Side-chain choices in a minibinder for a Thorarchaeota NIPSNAP protein

The starting design is a 92-residue helical minibinder set against the helices and strands of a NIPSNAP domain-containing protein from Candidatus Thorarchaeota. All structures and binding effects here are computed, not measured.

Target: MTIVMLYHTTVKPDAAEIMDEIRNGFKVLYKKYGINVLGHWKSVEQPNESYYMVQYTSEDDYQQKTQALHDDEQYLRFTSQLNEIRTDFKSTKLTPK

Starting design: SDELERRLSRNYVRDKDGNFYARRQLKVARRSSPRTRRVIKRIVRLENRFLRLGPRKVTSRGFMRRARRVMRRAGFTPRQMYRLLERLFPVL

The two are predicted to dock like this:
Amino acid sequence: MTIVMLYHTTVKPDAAEIMDEIRNGFKVLYKKYGINVLGHWKSVEQPNESYYMVQYTSEDDYQQKTQALHDDEQYLRFTSQLNEIRTDFKSTKLTPK
Amino acid sequence: SDELERRLSRNYVRDKDGNFYARRQLKVARRSSPRTRRVIKRIVRLENRFLRLGPRKVTSRGFMRRARRVMRRAGFTPRQMYRLLERLFPVL
């Protein structure tokens, strides 16, 4: 069953540009693991808040790709850098109606 | 290094045992059961070591293997393990 994950990330107000720089590094990794990013948005009123929608073909696909990212040396270093500036993170699992 | 310690002190929250939690990780721990909170603390200690020692001494895979082992010994299912890891180390 297709799964869409909605990720909502908040970073420190003065770190929006650093967040963008770190995420540019992720593009190669998303392609490497076949992660289908449907879109990326920033809040108009709060530039330090961003939203991603990511599609996975199944729960197993989501679990497998998440594990692969965590085991990737570049990825774990990047997300640890984000943890330094990340003040909040929410994920919402969505399915087609 | 002194640079890494300054960054941890500035951007992380230090517990009484000297472990540095990212703000998001601390929020997850505070909302968790006592069992899960203890698991998070052990994973945070492993991450602190991973960050301090660098990839030549502690690889991402090595760190994650140890973190998963901590969760398995605490009785977490595979689903619970990857869910907790996503909360502590968001993929995006």

The binder's tail, residues 89–92, nestles among target aromatics including Y7, Y52 and Y75. Its third and fourth helices cover target E73 and L76, its fifth lies along target Y62, and its first reaches target E84. This design is the current lead until a variant outranks it.

True or false: F50→R + Y82→T weakens predicted binding? Binder F50 rests on target L76 and R77, and binder Y82 meets target E59, Y62 and Q63. False: it improves greatly, and both substitutions carry forward. R50 forms a salt bridge with target E73, while T82 hydrogen-bonds to target Q63 and touches Y62 and T66. Charge pairing, a more compact fit, or both may be responsible.

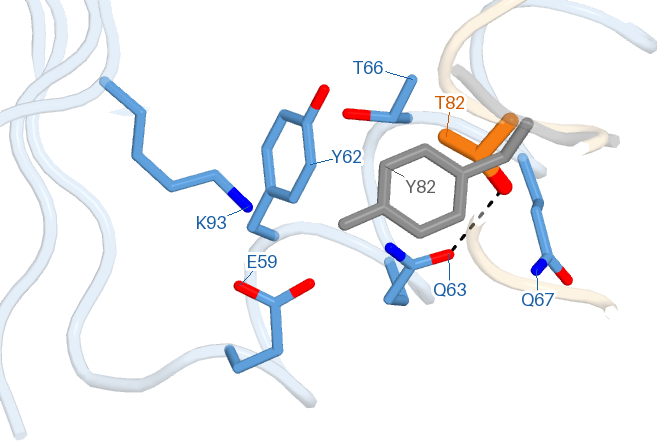
Y82→T near target E59, Y62, Q63 and T66, with the old side chain gray, the new orange and target residues blue. Only one of the repeated predictions is pictured each time, with dashes for its possible hydrogen bonds; the text goes by what most predictions agree on, which may be fewer bonds.

Is R7→E + F89→H enhancing, neutral or detrimental, given that binder R7 pairs with target E84 and binder F89 leans on target L76? Strongly detrimental, by prediction. E7 faces the like charge of target E84, and H89 shifts to target T79. Repulsion is a plausible cause, though the more polar histidine may contribute.

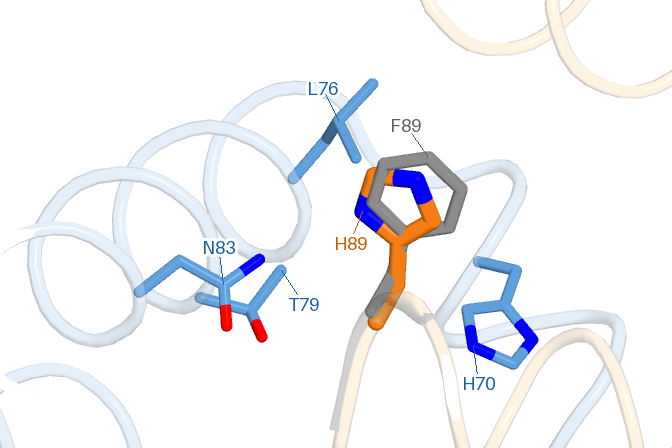
Binder F89→H beside target L76 and T79.

Does L85→Q + P90→A improve on the current lead? Binder L85 grazes target H70; binder P90 rests against target R86 and F89, its backbone hydrogen-bonding to target Y75 and T79. No, predicted binding declines sharply. Q85 gains hydrogen bonds to target Q67 and H70, but A90 trades both backbone bonds for one to target R86, suggesting a displaced tail.

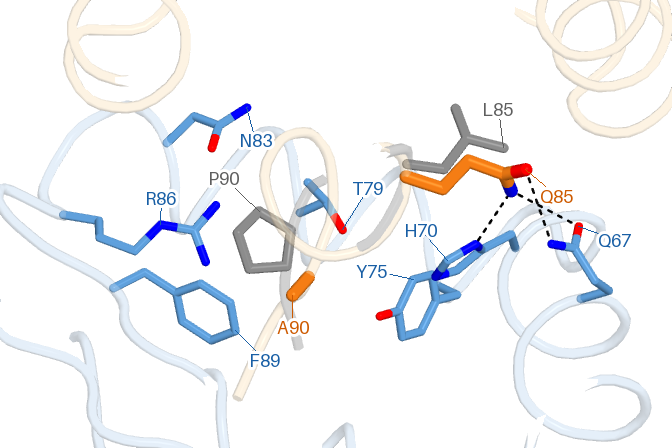
L85→Q + P90→A among target Q67, H70, Y75, T79 and R86.

Does P90→I alone, replacing the same proline by target Y75 and T79, give the target a stronger partner? No, a far weaker one in the model. Like alanine, isoleucine moves its backbone bonding to target R86. With both a small and a bulky replacement faring badly, proline's ring probably matters for shaping the tail.

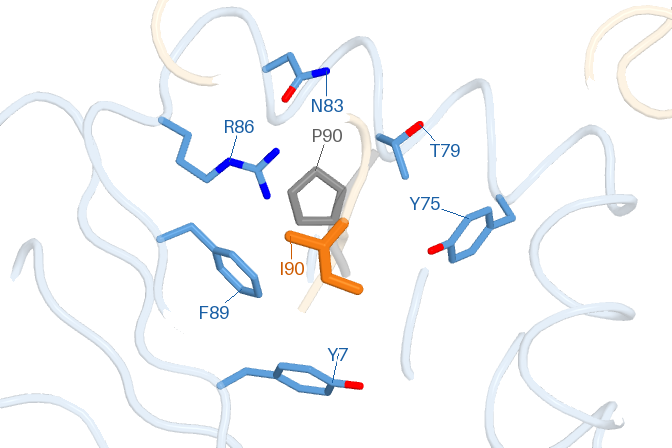
P90→I near target Y75, T79, R86 and F89.

Would R87→Q + V91→P help or hurt? Binder R87 has no lasting contact, while V91 sits against target Y7, Y75 and F89. It is predicted to help, and this variant becomes the current lead. Q87 hydrogen-bonds to target S91, and P91 reaches target F26. A second proline may stiffen the tail within its aromatic surroundings.

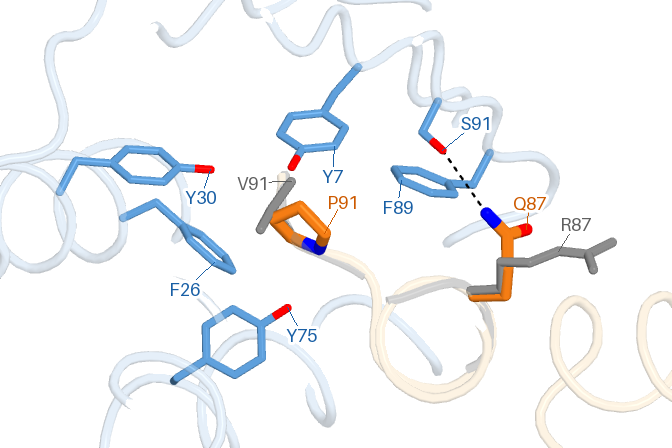
R87→Q + V91→P with target Y7, F26, F89 and S91.

Where does S60→A belong: stronger binder, weaker binder or no change? The serine touches target E73 and L76 and hydrogen-bonds to the backbone of target H70 and D71. Stronger, as computed, so it is kept. Alanine gives up those two bonds but retains the packing, and binder R50 regains a salt bridge to target E73 lost in the previous step. The hydroxyl's bonds may not have repaid the cost of shedding water.

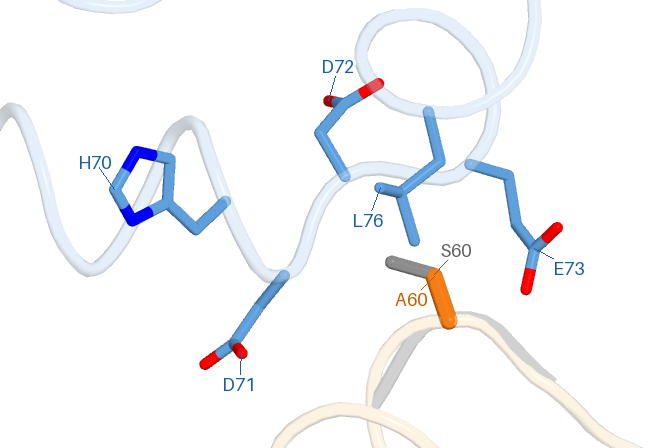
S60→A beside target H70, D71, E73 and L76.

True or false: with M64→N + L88→S, the design falls behind the current lead? Binder M64 lies on target H70, and L88's backbone bonds to target N83. True, predicted binding is weaker. S88 keeps that bond, while N64 hydrogen-bonds to target D71, which loses its salt bridge with binder R68. That loss, or the removal of two hydrophobic side chains, could explain it.

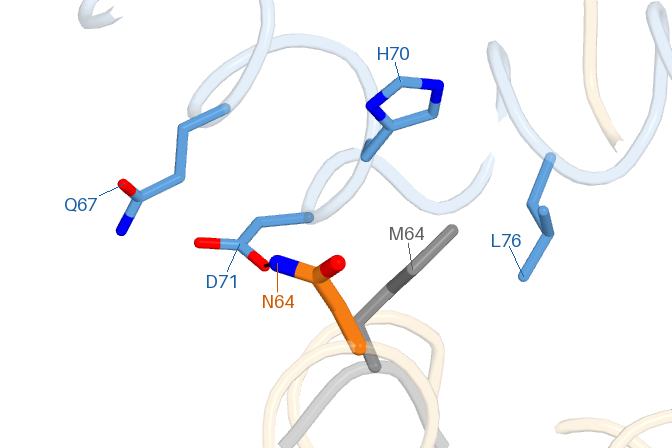
M64→N near target H70 and D71.

How should K27→R + F89→T be classified, when binder K27 pairs with target D88 and binder F89 covers target L76 and T79? Neutral for predicted affinity, so neither is kept. R27 preserves the salt bridge, and T89 still touches target L76 and bonds through its backbone to target Y75. The aromatic ring seems dispensable.

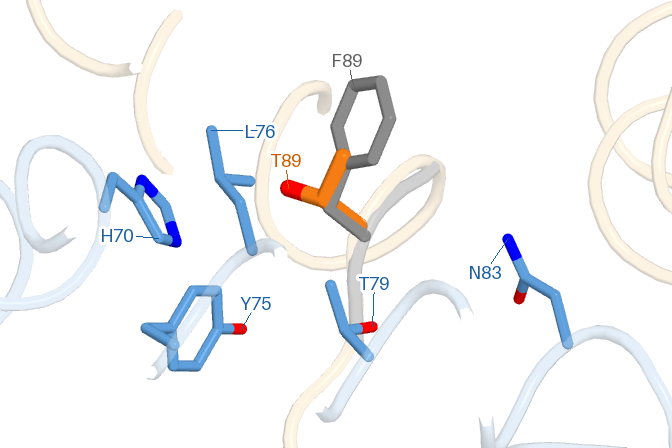
Binder F89→T with target Y75, L76 and T79.

Does binding improve with E86→R, which replaces a glutamate hydrogen-bonded to target Y7, Y62 and S91? No, it is modelled on a par. The arginine still bonds to target Y62 and S91 and lies against target M5 and F89. Hydrogen bonding may matter more here than charge.

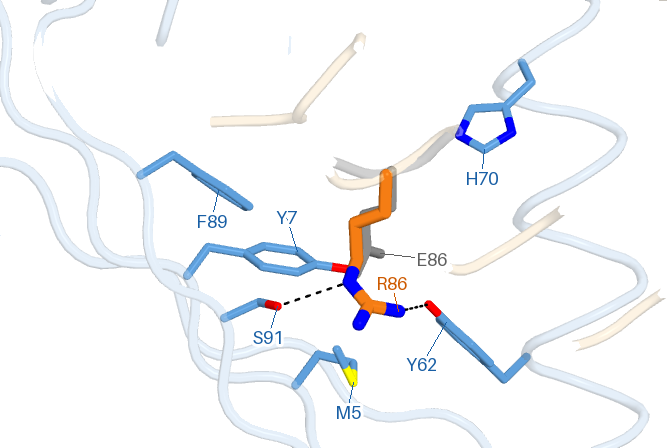
E86→R among target M5, Y7, Y62 and S91.

Does R23→L + R24→N make a stronger partner? Binder R23 sits near the like-charged target K12, while R24 engages target D88 and F89. No, an equivalent one by prediction. L23 touches target T87, and N24 meets target R86 and D88 without a salt bridge. Relieved repulsion may offset lost attraction.

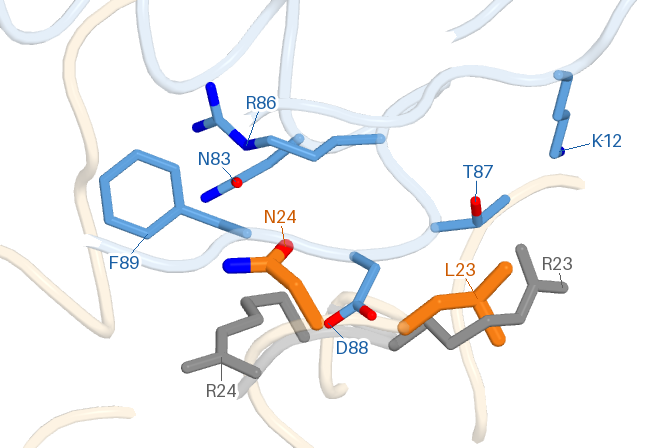
Binder R23→L + R24→N near target K12, T87 and D88.

Would R79→F + F89→L help or hurt, with binder R79 paired to target E59 and binder F89 on target L76 and T79? Neither, the model suggests. F79 only brushes the target, while L89 maintains backbone bonds to target Y75 and T79. The lost salt bridge perhaps contributes little.

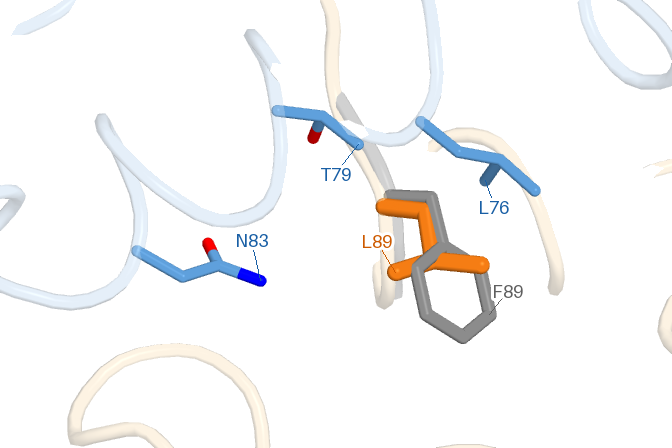
Binder F89→L beside target L76, T79 and N83.

Is the design stronger, weaker or unchanged with L88→Y, where leucine contacts target N83 only through its backbone? Weaker, as computed. That bond survives, though binder A22 loses contact with target N83. The contacts offer no clear explanation; the ring might crowd the binder's own fold.

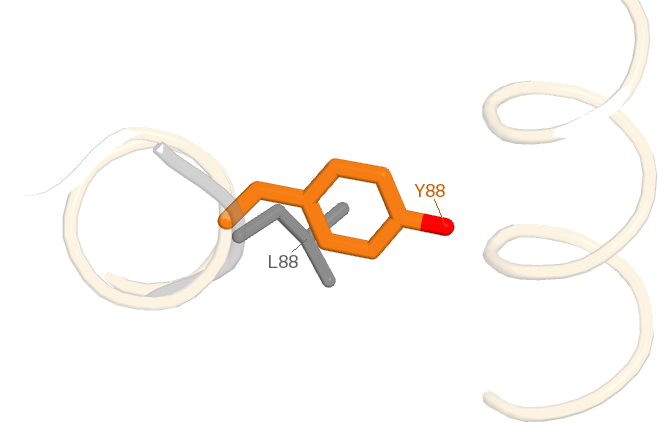
L88→Y, with no target residue near enough to draw.

True or false: N11→R + L92→F lowers predicted affinity? Binder N11 touches target K12 and E84, and L92 nestles against target R23, F26, Y52 and L82. False, it holds level. R11 pairs with target E84 as binder R7 lets go, and F92 contacts target F26, K27, Y30 and Y52. Both look like even exchanges.

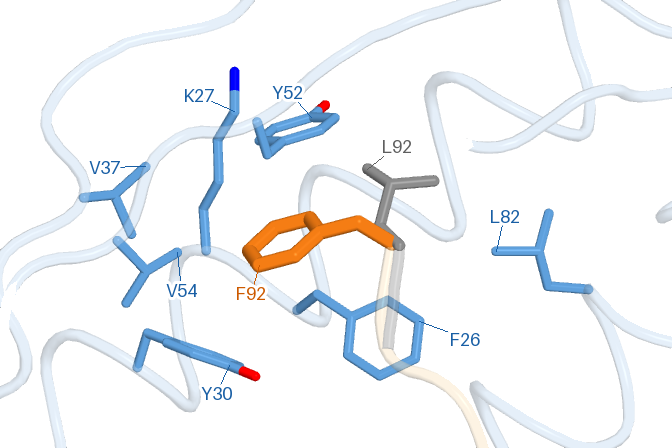
L92→F among target F26, K27, Y30 and Y52.

Is Y12→R + Q87→R enhancing, neutral or detrimental? Binder Y12 leans on target E84, and Q87 meets target F89 and S91. Neutral in the prediction. R12 takes over binder R7's salt bridge to target E84, while R87 finds no stable partner. This reversal hints that P91 supplied the earlier gain, though no variant isolates it.

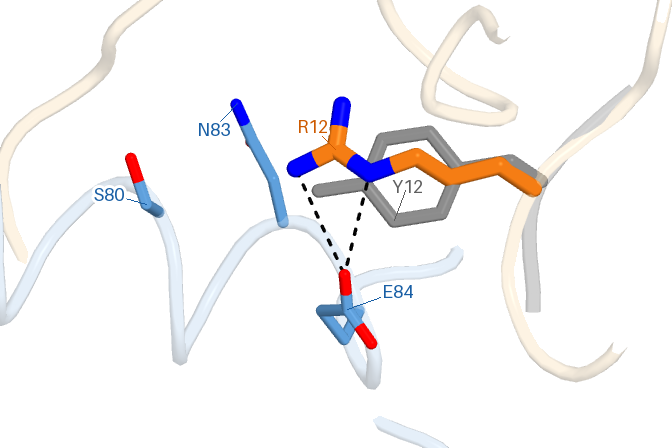
Y12→R near target S80, N83 and E84.

Compared with the current lead, does Q87→L + L88→M bind better? Binder Q87 bonds to target S91, and L88's backbone to target N83. No, predicted binding is comparable. L87 loses its hydrogen bond but still touches target F89, and M88 keeps the backbone bond. Flexible, hydrophobic methionine may mimic leucine better than serine or tyrosine does.

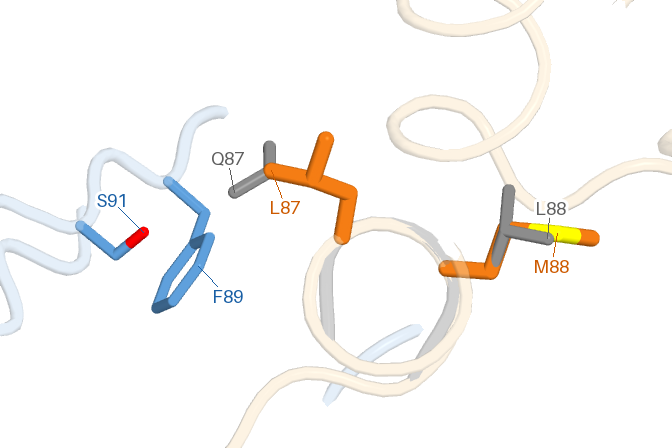
Q87→L + L88→M with target F89 and S91.

Would the target find a stronger partner in N11→D + L92→F? Binder N11 hydrogen-bonds to target K12, and L92 sits by target F26, Y52 and L82. No, an equivalent one is expected. D11 loses that bond and lies near the like-charged target E84, while F92 again reaches target K27 and Y30. Both positions appear tolerant, unless opposing effects cancel.

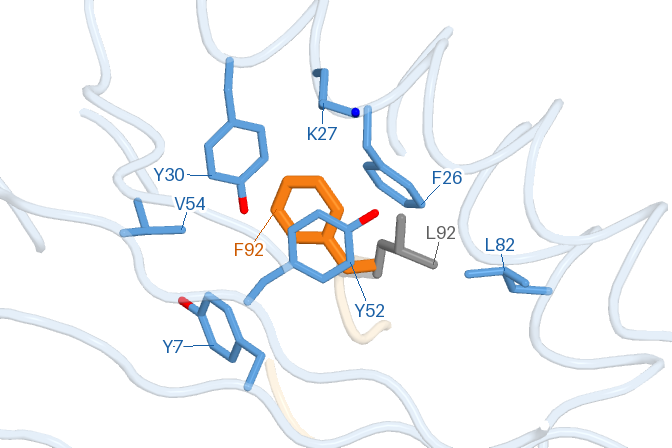
L92→F beside target F26, K27, Y30, Y52 and L82.

The best design overall carries F50→R + S60→A + Y82→T + R87→Q + V91→P. It has a confidently modelled interface and far better predicted binding than the start.

Final design: SDELERRLSRNYVRDKDGNFYARRQLKVARRSSPRTRRVIKRIVRLENRRLRLGPRKVTARGFMRRARRVMRRAGFTPRQMTRLLEQLFPPL

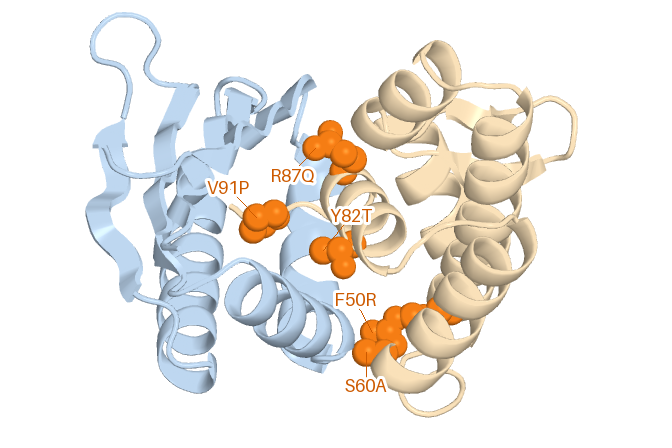
The final complex, with the target pale blue, the binder pale orange and side chains differing from the start as orange spheres.

The predictions favor a stiff, hydrophobic binder tail among the target's aromatics: proline at 90, probably proline at 91, and leucine or phenylalanine at 92. Beside target E73 and L76 they prefer alanine to serine at binder position 60. They also favor arginine at 50, facing target E73, and threonine at 82, facing target Q63, although these were tested only together. Binder position 86 accepts a long polar side chain of either charge, and 89 accepts phenylalanine, leucine or threonine.

They argue against replacing binder P90 or putting tyrosine at 88, where leucine or methionine fits. With less certainty, because the substitutions came in pairs, they also disfavor an acid at binder position 7, histidine at 89, and polar replacements at 64, 85 and 88.